Target: a bacterial HNH domain-containing protein.

Target sequence: MKKIFKMPTHVKITGRTSSITNAFVNGIIPVIEPTDEEIEDVLQTLGMDKEHITCVYCGNSYTEWDHFRPLVKNKMPTGYISEIHNLVPSCGKCNQSKGNMNWKTWMLGTAPLSPHSRQIPDIEYRIAKLEEFERHYTPVQLDFEKIVGTEIWKQHWENCRKLHSLMQESQKHSDTIKKLINVSINN

Starting binder sequence: GLDPDSEEYKEAVRKQKKAVFDDKAEKAEELKNDPKKFMKALKEVEALFAEYIDSGELTKEDLQDFDDFMNDLNDIGEPIEAEMKKEKAEQ

Structure prediction before any mutation:
Amino acid sequence: MKKIFKMPTHVKITGRTSSITNAFVNGIIPVIEPTDEEIEDVLQTLGMDKEHITCVYCGNSYTEWDHFRPLVKNKMPTGYISEIHNLVPSCGKCNQSKGNMNWKTWMLGTAPLSPHSRQIPDIEYRIAKLEEFERHYTPVQLDFEKIVGTEIWKQHWENCRKLHSLMQESQKHSDTIKKLINVSINN
Amino acid sequence: GLDPDSEEYKEAVRKQKKAVFDDKAEKAEELKNDPKKFMKALKEVEALFAEYIDSGELTKEDLQDFDDFMNDLNDIGEPIEAEMKKEKAEQ
Repeated sequence: MKKIFKMPTHVKITGRTSSITNAFVNGIIPVIEPTDEEIEDVLQTLGMDKEHITCVYCGNSYTEWDHFRPLVKNKMPTGYISEIHNLVPSCGKCNQSKGNMNWKTWMLGTAPLSPHSRQIPDIEYRIAKLEEFERHYTPVQLDFEKIVGTEIWKQHWENCRKLHSLMQESQKHSDTIKKLINVSINN
Repeated sequence: GLDPDSEEYKEAVRKQKKAVFDDKAEKAEELKNDPKKFMKALKEVEALFAEYIDSGELTKEDLQDFDDFMNDLNDIGEPIEAEMKKEKAEQ
């Protein structure tokens, strides 16, 4: 039988859990605006200049600057921040596919949109340039808890945990309501 | 129906894709204590994410939400994959 009907998939309350965590991390991450000289220095290390910027991972047109070292790992801040020595030009495809993975593991890995899987022809050259970037710069990495104090730090993450718990409790209650409604309809 | 280039149609597509992704990703997360099933489900979610990235039908904001969920799944999968590689090397 040809399928002409497709039941819509319903959105869940718990579907936003990861976005909430990311907001709690990014909400405390400082941004340090680079000078033109700092930008040009990074581009030169990556084998580029202001007139010829491409995605460092695949060589296509760039649309953004990617956090080379992720800001979030295992639902916690890594200590890295938004500063020029932790940023590289990237296309949206590479940035989204890489996510918070290690850059080299991702580039050589089996993710469908990794440079390896896409058979990017100059992948070895790109890896060498990124190794040079990684070797040449020492990015800022902060101990946020030490800076703000343990009590303020713990409160921030307790707030995040409370939101997650409420979302989970709300989803469970929603499921209970759905079950009761289904019983009523089937009676 | 709707014009495929209309904002109404595009919004409907985004909403449905978001719901489908969230459902698949949550089901994968539920398998985290079964390494082989989890890794299989993770690869299926990863493939779906790649399809969504390539489609051009999603906003940057929607893709960020998916990326956040994908990162959580990859965080779970990293130690599992490392242990599987370690066990294979010891055979």

The structures and binding effects described here were predicted by computation, and none is an experimental finding.

## Step 1: D54E/F69N

The binder mutations D54E/F69N were predicted to be beneficial relative to the starting design. On helix 2, the longer E54 kept the salt bridge to target K93 and also reached target L113. On helix 3, N69 hydrogen-bonded to target S18, giving that hydroxyl a polar partner in place of an aromatic ring. Binder E26 lost its hydrogen bonds to target T14 and the G15 backbone. Either mutation could account for the gain, and the double mutant became the reference.

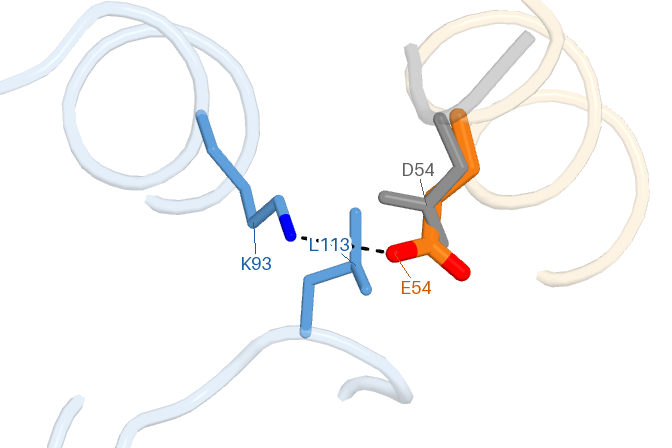
D54E beside target K93 and L113, with the old side chain in gray, the new one in orange and target residues in blue. These views use one predicted model apiece and draw its polar contacts as dashes; the text follows the consensus of the predictions, so the two can differ.

## Step 2: F49Q/N69Q

Computed binding went up with F49Q/N69Q. On helix 2, F49 had rested against target Q96, whereas Q49 hydrogen-bonded to its backbone. Binder Q69 still touched target S18 but lacked the hydrogen bond made by N69. Target R16 lost its packing against binder D65 and lay near the like charge of binder K18. An amide may suit the Q96 backbone better than a phenyl ring, although the mutations were not tested separately. Both were carried forward.

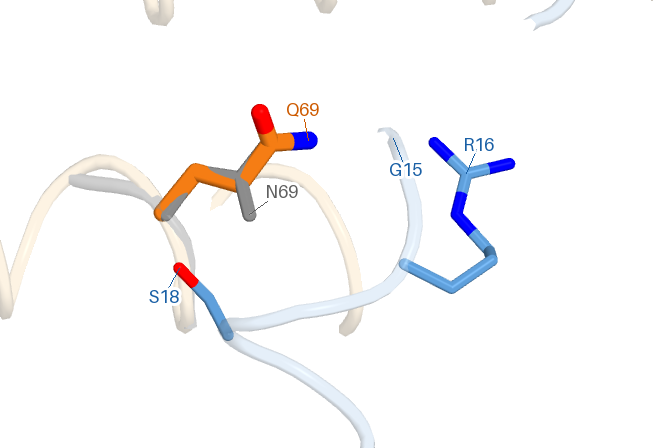
N69Q with target G15, R16 and S18.

## Step 3: N71L/E78K

N71L/E78K, both on helix 3, was predicted to be strongly deleterious and was not kept. In the reference, N71 lay against target G99 and N100 and hydrogen-bonded to the N100 backbone, while E78 paired with target K73. The variant could not be placed reliably on the target. Leucine's inability to form a side-chain hydrogen bond and repulsion between the lysines are both plausible causes.

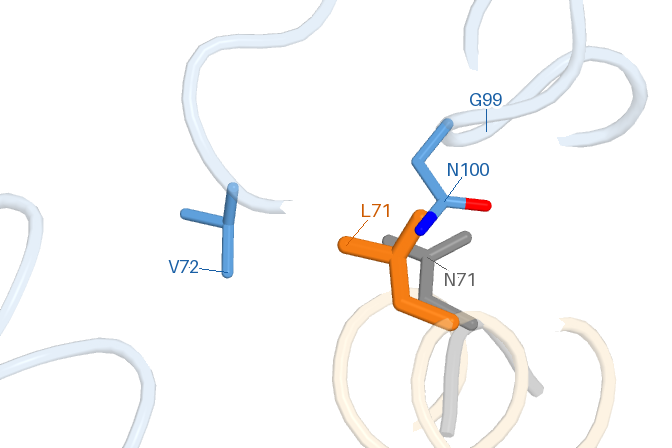
N71L laid onto the earlier design's pose, with target V72, G99 and N100.

## Step 4: A12M

The predicted effect of A12M was neutral, and the reference was retained. Neither alanine nor the larger methionine made a persistent target contact from this helix 1 position, which probably explains the indifference.

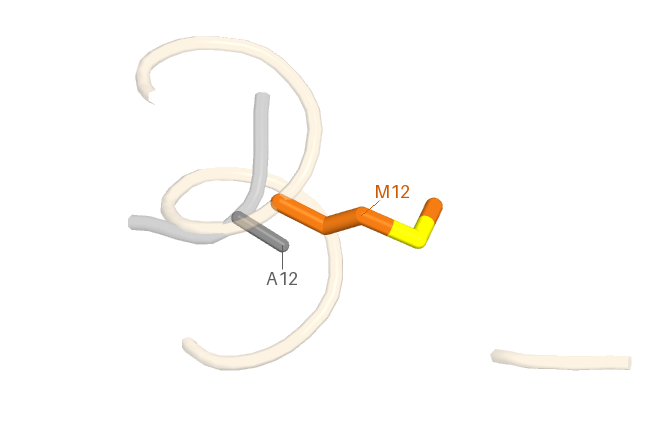
A12M, with no target residue near enough to be drawn.

## Step 5: E46L/D75H

E46L/D75H was expected to hurt binding severely and was discarded. E46, on helix 2, had lain against target A111 and P112. D75, on helix 3, had formed a salt bridge with target K73 and hydrogen bonds with target N100 and the target N74 backbone. No dependable bound arrangement emerged for the variant. Histidine probably could not replace the carboxylate in this network, but E46L may also have contributed.

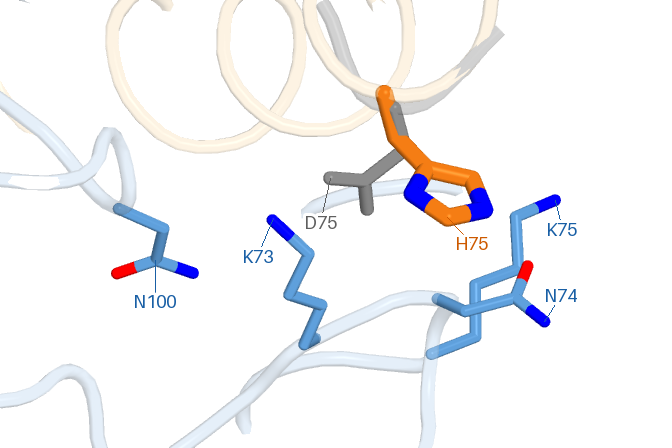
D75H with target K73, N74, K75 and N100.

## Step 6: K18S

K18S left computed binding essentially unchanged and was not adopted. The helix 1 lysine had placed a positive charge near target R16, whereas serine only grazed that residue. Any repulsion between the two charges therefore seemed to cost little.

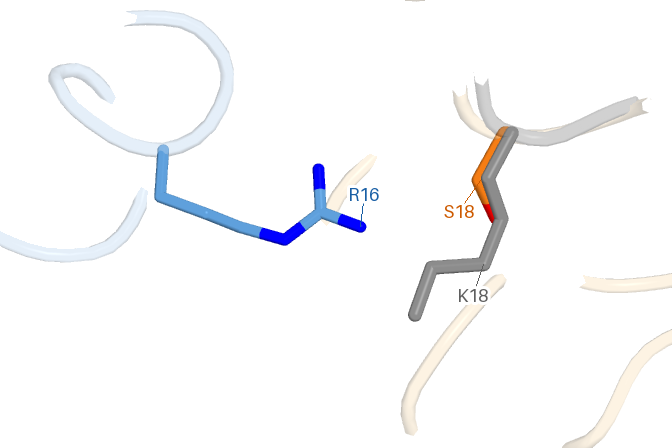
K18S beside target R16.

## Step 7: D22S

D22S, on helix 1, was predicted to be neutral, so the reference stood. Aspartate had contacted target G15 and formed a salt bridge with target R16, while serine kept only a marginal contact with G15. Binder A19 also lost contact with target H10, as did binder D72 with target K75. The contacts alone did not explain why these losses were tolerated.

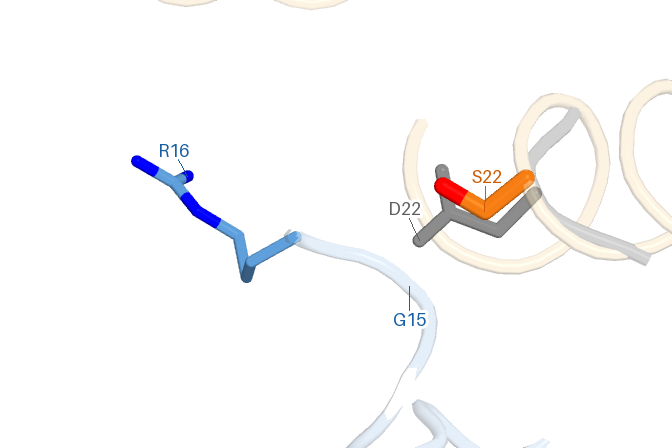
D22S with target G15 and R16.

## Step 8: D67K

The predicted effect of D67K was positive. The short aspartate on helix 3 had scarcely reached target Q96 and G99. Lysine lay against G99 and hydrogen-bonded to target N95, suggesting that its length and donor group made use of a site that aspartate could not. This variant became the reference.

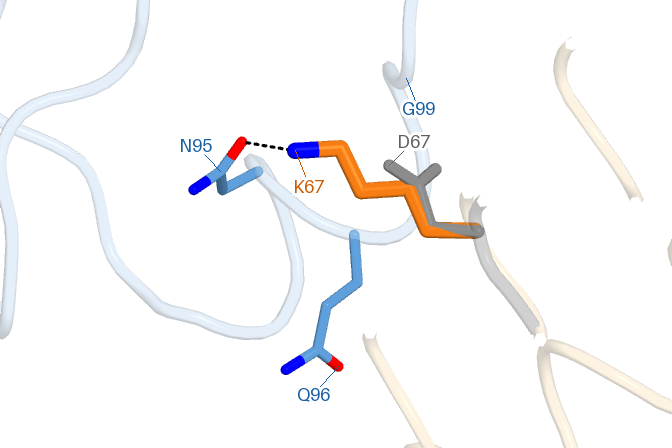
D67K with target N95, Q96 and G99.

## Step 9: Q16E/D22E

By the score, Q16E/D22E was level with the reference, and it was not retained. On helix 1, E16 preserved the contacts with target P8 and T9 and added a hydrogen bond to the T9 side chain. E22 engaged target G15 and R16 as aspartate had. Binder V20 gained contact with target T9 and binder E26 a hydrogen bond to target T14, but binder D65 lost a salt bridge to R16. These changes may have offset one another.

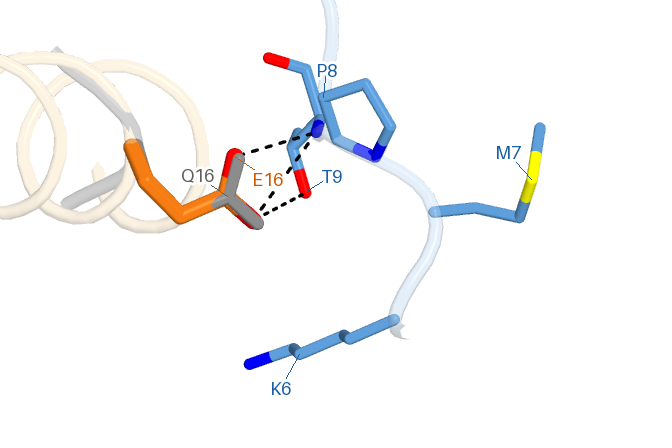
Q16E with target K6, M7, P8 and T9.

## Step 10: N71H/D72K

Computed binding went down with N71H/D72K, and this helix 3 pair was dropped. H71 stayed against target G99 and N100 but exchanged the N100 backbone hydrogen bond for one to target N22. K72 lost the aspartate's hydrogen bond to target S18 and put a positive charge beside target K75. Either change could have outweighed the new hydrogen bonds from binder D68 to target S19 and N22.

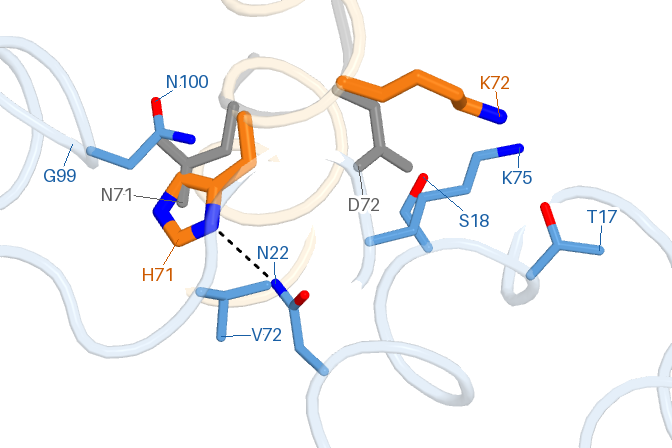
N71H/D72K with target T17, S18, N22, V72, K75, G99 and N100.

## Step 11: A50M/N71Y

A50M/N71Y was far inferior by the score and was set aside. On helix 2, M50 touched target P112 and L113, as alanine had. Y71 spread across target N22, V72, G99 and N100 without the backbone hydrogen bond. New contacts appeared elsewhere on helix 3, while binder E54 parted from target L113 and binder D72 from target K75. The missing bond or the added bulk at either position may have been responsible. Touching more of the target did not ensure better predicted binding.

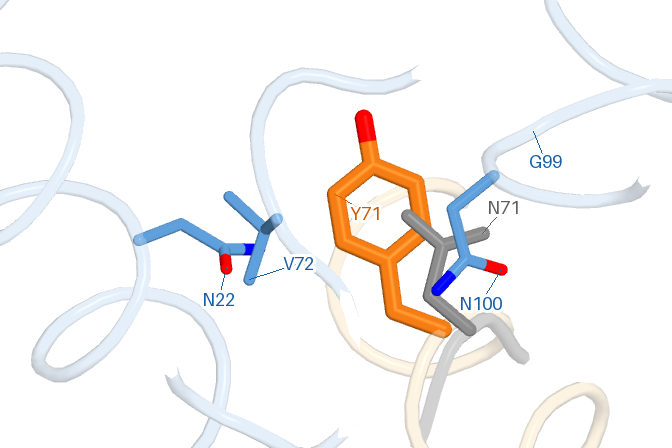
N71Y with target N22, V72, G99 and N100.

## Step 12: K15E/K88E

The charge reversals K15E/K88E were expected neither to help nor to hurt, and the reference was unchanged. Position 15, on helix 1, only brushed target V11 with either side chain, and position 88, on helix 3, had no lasting target contact. Both were probably too peripheral for their charge to matter.

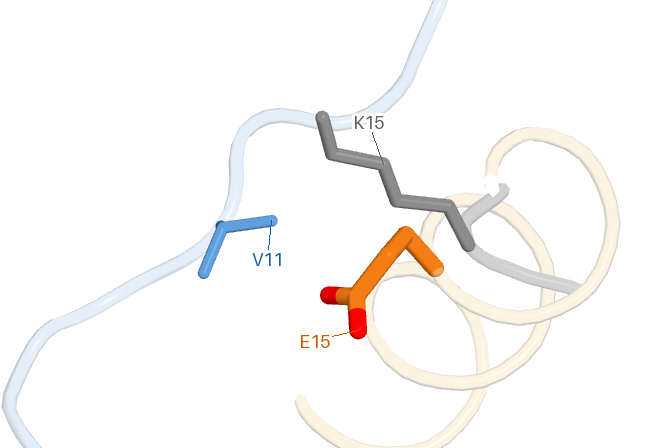
K15E near target V11.

## Step 13: K18W/D75A

K18W/D75A had a negative predicted effect and was not carried forward. On helix 1, tryptophan removed the positive charge near target R16 and settled against target V11 and R16. Binder K67 also gained contact with target Q96. A75, however, gave up the aspartate's salt bridge and hydrogen bonds, leaving a faint contact with target N74. Loss of that network was the likelier cause, consistent with step 5, although neither step isolated position 75.

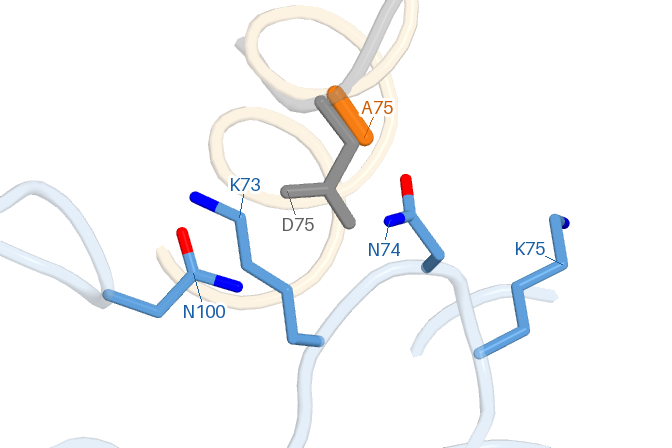
D75A with target K73, N74, K75 and N100.

## Step 14: D65Q

With D65Q, computed binding stayed about the same, and the reference kept its aspartate. On helix 3, D65 had formed a salt bridge with target R16 and a hydrogen bond with target S19. Glutamine remained against R16 and hydrogen-bonded to it, while S19 lost its contacts with both this position and binder D68. A neutral polar partner for R16 appeared sufficient here.

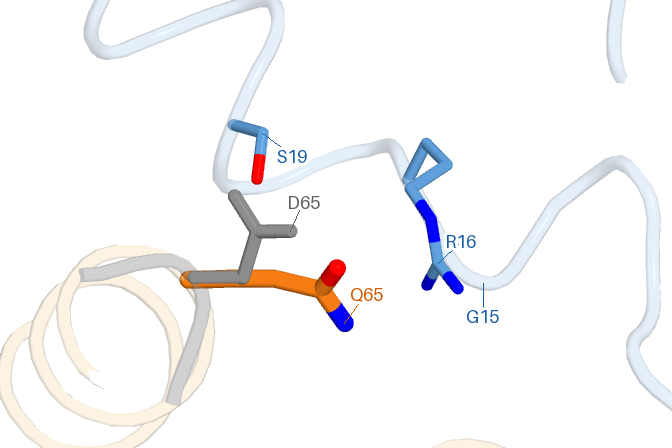
D65Q with target G15, R16 and S19.

## Step 15: Q49A/K60E

Q49A/K60E was predicted to be highly deleterious and was rejected. On helix 2, alanine removed the hydrogen bond to the target Q96 backbone. On helix 3, E60 lost the lysine's salt bridge to target E64, which it would be expected to repel. Binder L63 also separated from target Q96, and binder D22 lost its salt bridge to target R16. New contacts from binder K18 and K67 apparently did not compensate, and the share of each mutation remained unresolved.

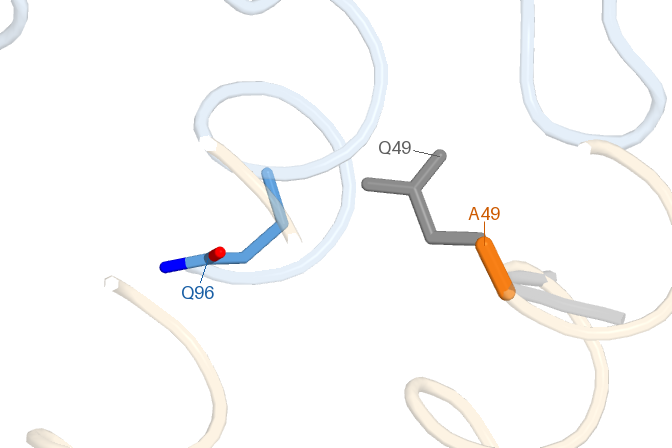
Q49A beside target Q96.

## Final design and target preferences

The best design was the reference from step 8, carrying F49Q/D54E/D67K/F69Q relative to the start. It was far superior to the starting design by the score, and its interface was predicted with confidence.

Final binder sequence: GLDPDSEEYKEAVRKQKKAVFDDKAEKAEELKNDPKKFMKALKEVEALQAEYIESGELTKEDLQDFKDQMNDLNDIGEPIEAEMKKEKAEQ

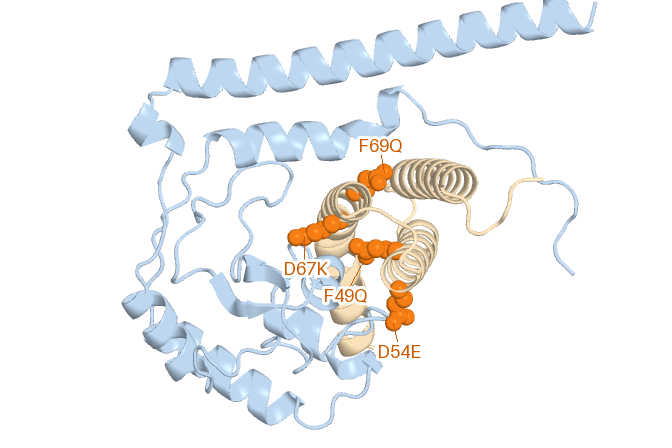
The final complex, with the target in pale blue, the binder in pale orange and side chains that differ from the start as orange spheres.

The predictions favored a largely polar binder with charges matched locally to the target. On helix 3, they favored a compact amide at 71 for the target N100 backbone, and acidic residues at 72, 75 and 78 facing target K73 and K75. The same helix did best with lysine at 60, opposite target E64, and at 67, reaching target N95. D67K was the only gain traced to a single mutation.

The preferred design also had glutamine at 49 for the target Q96 backbone, glutamate at 54 for target K93 and L113, and an amide at 69 beside target S18. Nonpolar contact came from binder A19 against target T9 to V11, A50 and I53 around target L113, and L63 against target Q96, though none was varied alone.

The mutations tried at binder positions 12, 15, 16, 22, 65 and 88, along with K18S, made little predicted difference. The predictions argued against hydrophobic or aromatic residues at 71, removal of the carboxylate at 75, alanine at 49, and charge reversal at 60, 72 or 78, with the caveat that each was tested alongside another mutation.